# Designing a minibinder against a Kitasatospora NTF2 domain-containing protein

Target sequence: MDFNSIANSFVGHYYTTFDGGIATRNNLASLYRPESMLTWEGKQVQGQAGIIETISRPELAVVKHSVTSSDAQPAPGGGVLVLVTGNLAVDNAFDKPMLFTETFNLQPIPDQPGGFFVYNQVFRLVFA

Starting binder, 64 residues: GLTKSQLALVKQVAAQNPRRLRAFARSQRIPGAEEAPTPEEVLENMTDEDLENYYEAAKSGKIQ

Modelled complex:
């Protein structure tokens, strides 16, 4: 599977699951390993539990990601680097979306051919 | 206006850009801004309206 196909499938799955509500969003836990790191608005969190806690904050309970563009490149170790830019609707405020950008470094899961996990992830709301 | 969740997110973003936040607080004469040592302390002195104004100013590039 090429890096573009991997990235496109990942982005679709990630945001559909994220936007399904807190209970559905917890299914993203399987994408994270102990070495996974999320930087969310400049605050670094490592490991599955902390990452899920970070993305499940009350202010993110009701969101919808609308991807404007995404880019992919191959990364070392058979990984895939992904950059996403889009709009985040918070609390169904579709008339006042917040611009965001997010990166993922996807790495192959040992002993799971074709499986990827999130090694690094960075999220930023963009105000200008 | 912004929802409570949006205001909470604006506060989180503002805390990570202390120069921009302090410049805004100074220009709007937010109480205690000159004396506040941390972004969190500046934000403690901002109302929801101040946070909405920060968001709009940041989006339009009118800070600094």

The binder's first helix lies across a hydrophobic patch formed by target Trp40, Leu60, Val90, Met98, Leu125 and Phe127, while its fourth helix meets Met98 and Phe127. Charged target residues, including Arg57, Glu59 and Asp91, border the patch. All structures and outcomes here are computed predictions, with no binding measured.

## The two helices around target Phe127

What happens with V10F and A58G, in helices 1 and 4, where both original residues rest against target Phe127? The mutant is a poorer predicted binder than the start. Phe10 keeps that contact, Gly58 loses it, and binder Tyr55 leaves target Met98. Added bulk or glycine's flexibility may unsettle the helices.

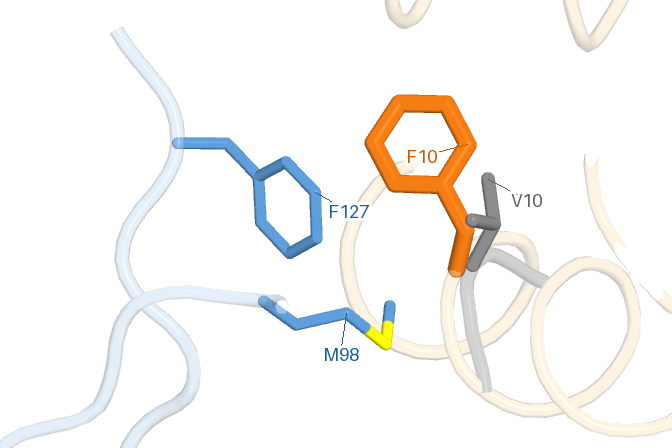
V10F beside target Met98 and Phe127, with the old side chain gray, the new one orange and target residues blue. The close-ups each come from a single predicted structure, whose polar contacts are dashed; the description keeps to bonds found in a majority of the models.

What about L9N, V13F, A58I and K59R? Binder Leu9 sits amid the patch, Val13 touches target Glu41, Leu125 and Phe127, Ala58 meets Phe127, and Lys59 grazes it. This is a far poorer predicted binder, with no reliable placement. Burying polar Asn9 is a plausible cause, though it is not tested alone.

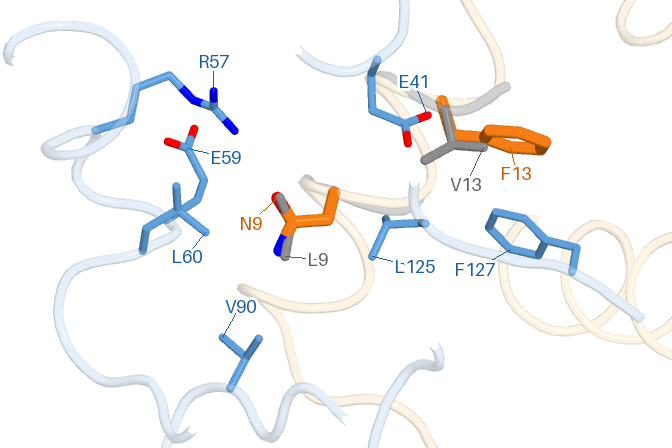
L9N and V13F among target Leu60, Val90, Leu125 and Phe127.

How do Q12E and N17H fare? Binder Gln12 lies against target Trp40 and hydrogen-bonds to Arg57 and Glu59, while loop residue Asn17 has no steady partner. The pair gives a better predicted binder and becomes the best design so far. Glu12 keeps Trp40 and forms salt bridges with target Lys43 and Arg57, and His17 brushes target Arg124. Either change could be responsible.

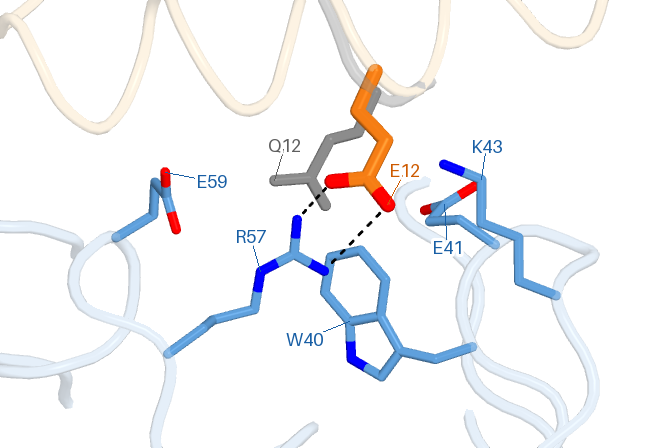
Q12E near target Trp40, Lys43 and Arg57.

What follows from V10Y and Y55Q, when both old residues touch target Phe127 and Tyr55 also covers Met98? A far poorer predicted binder results, and its position is uncertain. Losing the ring at 55 or crowding position 10 may disrupt the packing.

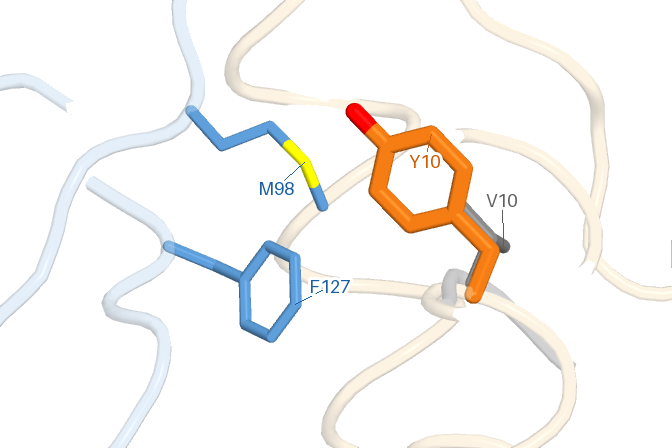
V10Y beside target Met98 and Phe127.

## The rim of the patch

Do L2M and K59D matter, given that binder Leu2 only skims target Lys96, and Lys59 skims Phe127 and Ala128? Together they make a poorer predicted binder. Both new residues remain peripheral, yet binder Gln6 loses target Met98 and Glu12 loses Trp40. The local contacts do not explain why.

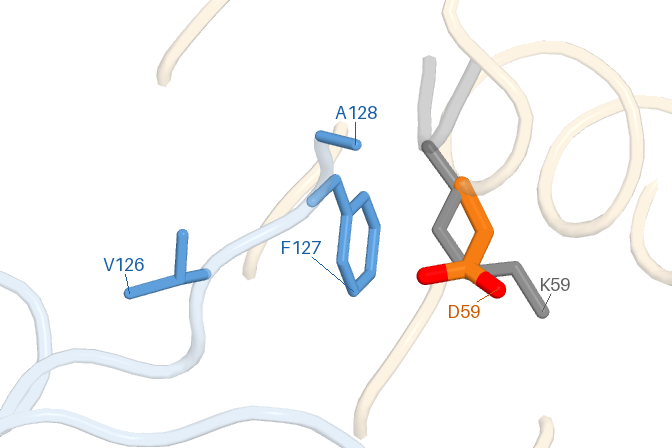
K59D near target Val126, Phe127 and Ala128.

How does helix 1 respond to Q6E, A8Q and E12L? Gln6 touches target Val90 and Met98 and bonds to the Lys96 backbone, Ala8 meets target Glu59, and Glu12 holds its salt bridges. The mutant is about as good a predicted binder and is not kept. The packing survives while that hydrogen bond and the bridges go, suggesting that they are dispensable or their loss is offset.

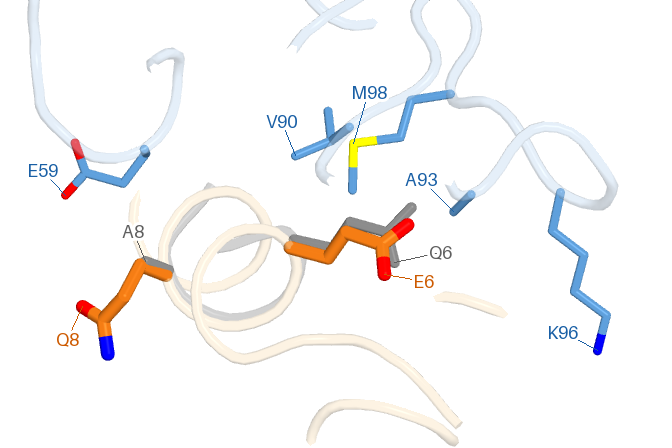
Q6E and A8Q with target Glu59, Val90, Lys96 and Met98.

What do S5W, Q16W and Y55W do? Binder Ser5 touches target Glu59 and bonds to Asp91, Gln16 lies loosely near target Glu41 and Arg124, and Tyr55 covers Met98 and Phe127. The outcome is a far poorer predicted binder with no dependable pose. Tryptophan may be too large, particularly in place of serine.

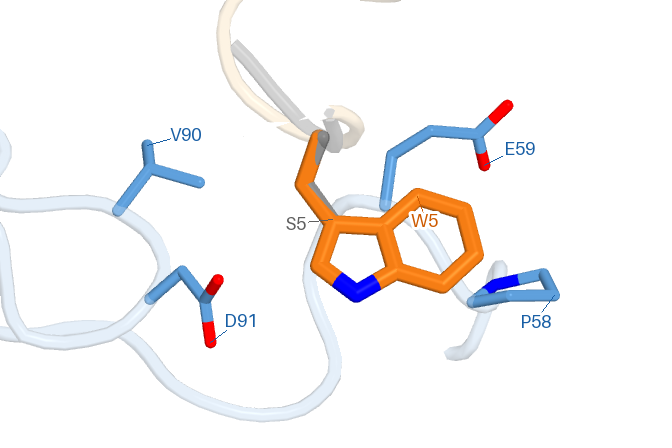
S5W beside target Glu59 and Asp91.

And T3S, E12Q, Q16T and E34P? Binder Thr3 bonds to target Asp91, Glu12 pairs with Lys43 and Arg57, Gln16 grazes the rim, and loop residue Glu34 has no steady contact. This is a comparable predicted binder, so the best design so far stands. Ser3 keeps the Asp91 bond, while Gln12 and Thr16 bond to target Glu59 and Arg124 respectively, perhaps making up for the lost bridges.

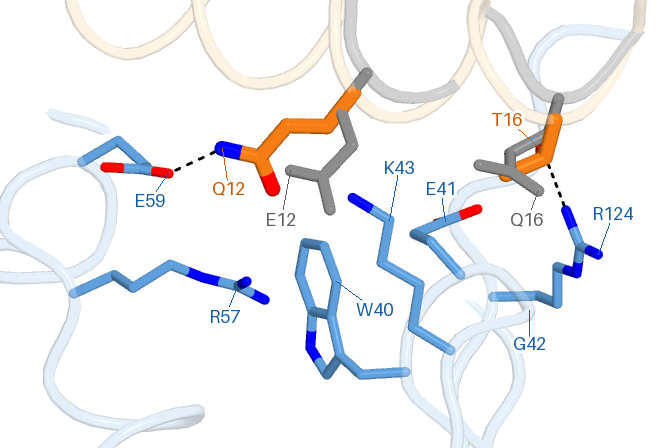
E12Q and Q16T near target Trp40, Glu59 and Arg124.

What comes of L2D and S60L, where the old residues lightly touch target Lys96 and Ala128 respectively? The design is a poorer predicted binder. Leu60 finds no steady partner, Asp2 lies near target Asp91, and binder Thr3 loses its hold on that aspartate. Repulsion between the acids may outweigh new hydrogen bonds elsewhere.

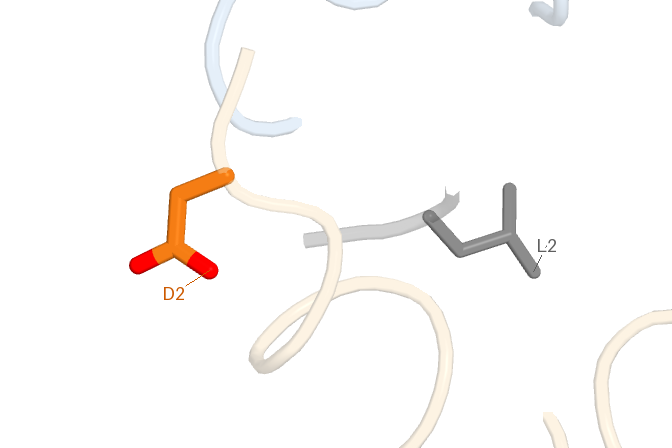
L2D, with the old binder laid onto the new pose.

## The target's C-terminal stretch and the binder's outlying positions

What is the effect of V13M, E34P, P37E and S60A? Among these binder residues only Val13 has firm contacts, with target Glu41, Leu125 and Phe127. The mutant is a better predicted binder, and all four changes carry forward. Met13 lies along target Leu125, Val126 and Phe127, although binder Val10 loses Phe127 and Glu12 loses Lys43. Methionine's flexible length may suit this stretch, but the other changes could help indirectly.

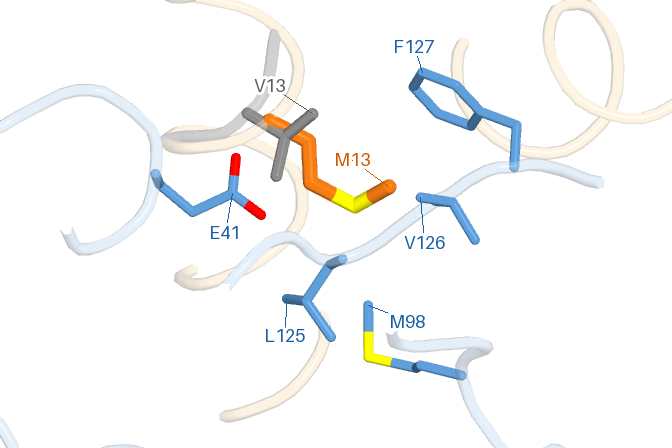
V13M alongside target Leu125, Val126 and Phe127.

Where do A15V, R20E and E41A lead? Binder Arg20, in helix 2, leans on target Phe127, whereas binder Ala15 and Glu41 lack steady contacts. They yield a better predicted binder, now the best design so far. Glu20 merely brushes Phe127 and the other two gain no partner, so the contacts leave the gain unexplained.

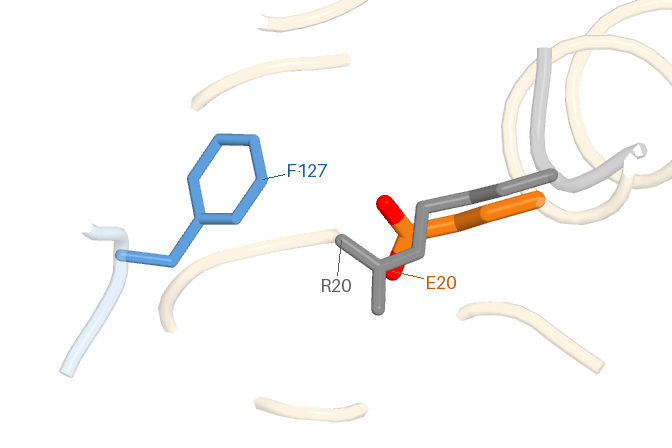
R20E near target Phe127.

## Contacts from target Asp91 to Phe127

How about T3S, E20D, Y54L and Y55P? Binder Thr3 bonds to target Asp91, Glu20 skims Phe127, and both tyrosines press against that ring. This mutant is a far poorer predicted binder and cannot be placed reliably. Proline may distort helix 4 just as two aromatic side chains are removed.

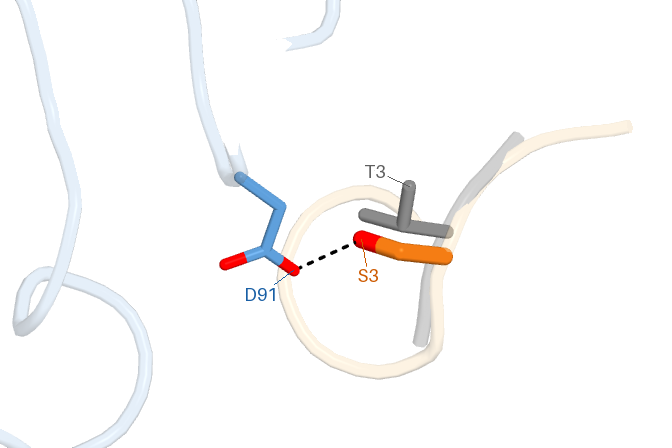
T3S beside target Asp91.

What if H17F and Y55M are combined? Binder His17 now rests on target Phe127, and Tyr55 spans Met98 and Phe127. The combination is a far poorer predicted binder. Phe17 has no steady contact, Met55 keeps only Phe127, and binder Glu12 loses a hydrogen bond to target Trp40. Thinner coverage of the patch is a likely reason.

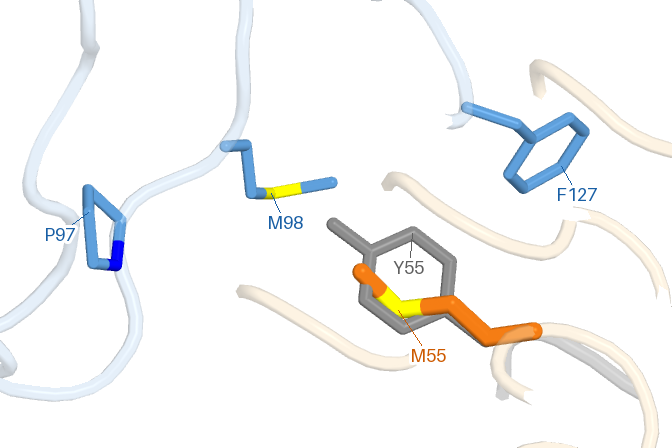
Y55M with target Pro97, Met98 and Phe127.

How does the design take S5D, A8S, L9V and E20D? Binder Ser5 bonds to target Asp91, Leu9 fills the patch, and Ala8 and Glu20 graze target Glu59 and Phe127. It becomes a far poorer predicted binder, without a trustworthy pose. Asp5 would face two target acids, and valine probably cannot reach as far as leucine.

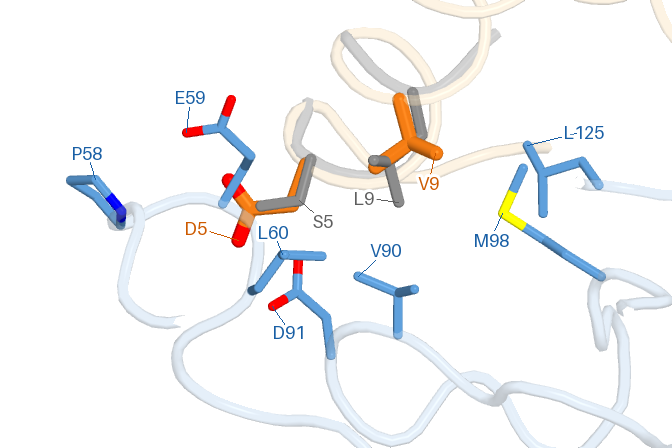
L9V and S5D among target Glu59, Leu60, Asp91 and Met98.

What do T3S, E12Q and M13V bring? The old residues engage target Asp91, Trp40 with Arg57, and Leu125 through Phe127, respectively. The result is a poorer predicted binder. Ser3 and Gln12 still make hydrogen bonds, but Val13 misses target Val126, and binder His17 and Tyr54 leave Phe127. Since T3S and E12Q appeared in a neutral mutant, M13V is the likeliest cause.

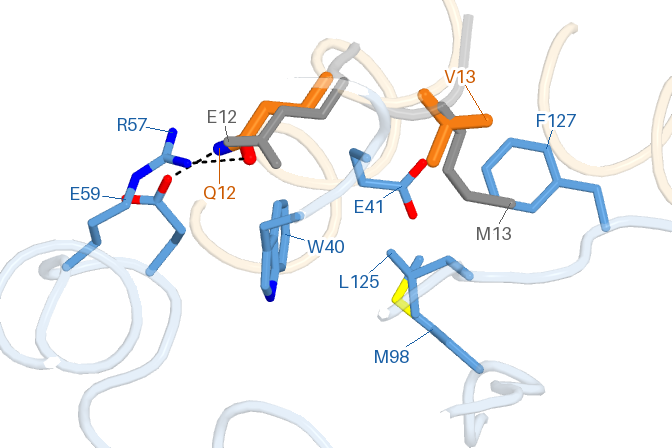
E12Q and M13V near target Trp40, Arg57, Leu125 and Phe127.

What happens under L2A, S5A and H17Y? Binder Leu2 skims target Lys96, Ser5 bonds to Asp91, and His17 meets Phe127. These changes give a far poorer predicted binder. Tyr17 retains Phe127, but Ala2 has no steady contact, and neither Ala5 nor Thr3 bonds to Asp91. The start of helix 1 may have lost its anchor.

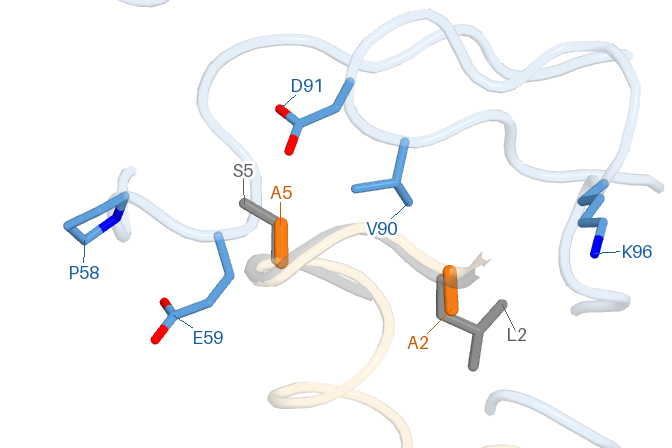
S5A and L2A with target Glu59, Asp91 and Lys96.

## The whole interface

The best design overall carries Q12E, V13M, A15V, N17H, R20E, E34P, P37E, E41A and S60A. It is a far better predicted binder than the start, with a confidently modelled interface.

Final sequence: GLTKSQLALVKEMAVQHPRELRAFARSQRIPGAPEAETPEAVLENMTDEDLENYYEAAKAGKIQ

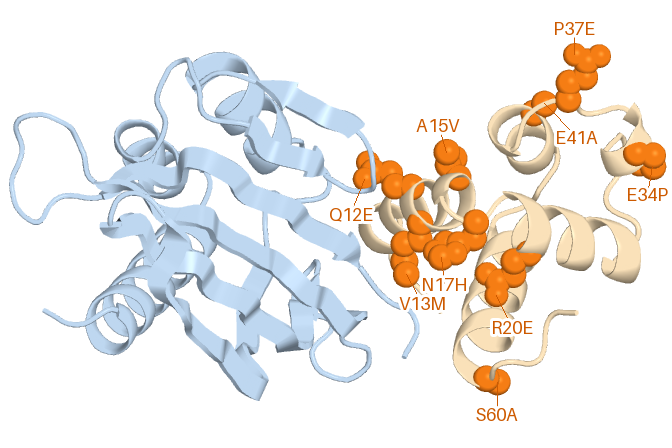
The final complex, with the target pale blue, the binder pale orange and side chains that differ from the start as orange spheres.

What does this target want from a binder? Every mutant combines changes, so individual roles are inferred. The predictions favor leucine at binder position 9 in the hydrophobic patch, methionine at 13 along target Leu125 to Phe127, and binder His17, Tyr54, Tyr55 and Ala58 around Phe127, with Tyr55 also reaching Met98. At the rim they favor small hydroxyl side chains at 3 and 5 for target Asp91. Glutamate at 12 pairs with target Arg57, though that position appears more tolerant.

The predictions argue against acids at 2 or 5, polar or shorter residues at 9, aromatic bulk at 5 or 10, glycine or proline in helix 4, and replacing His17 or Tyr55.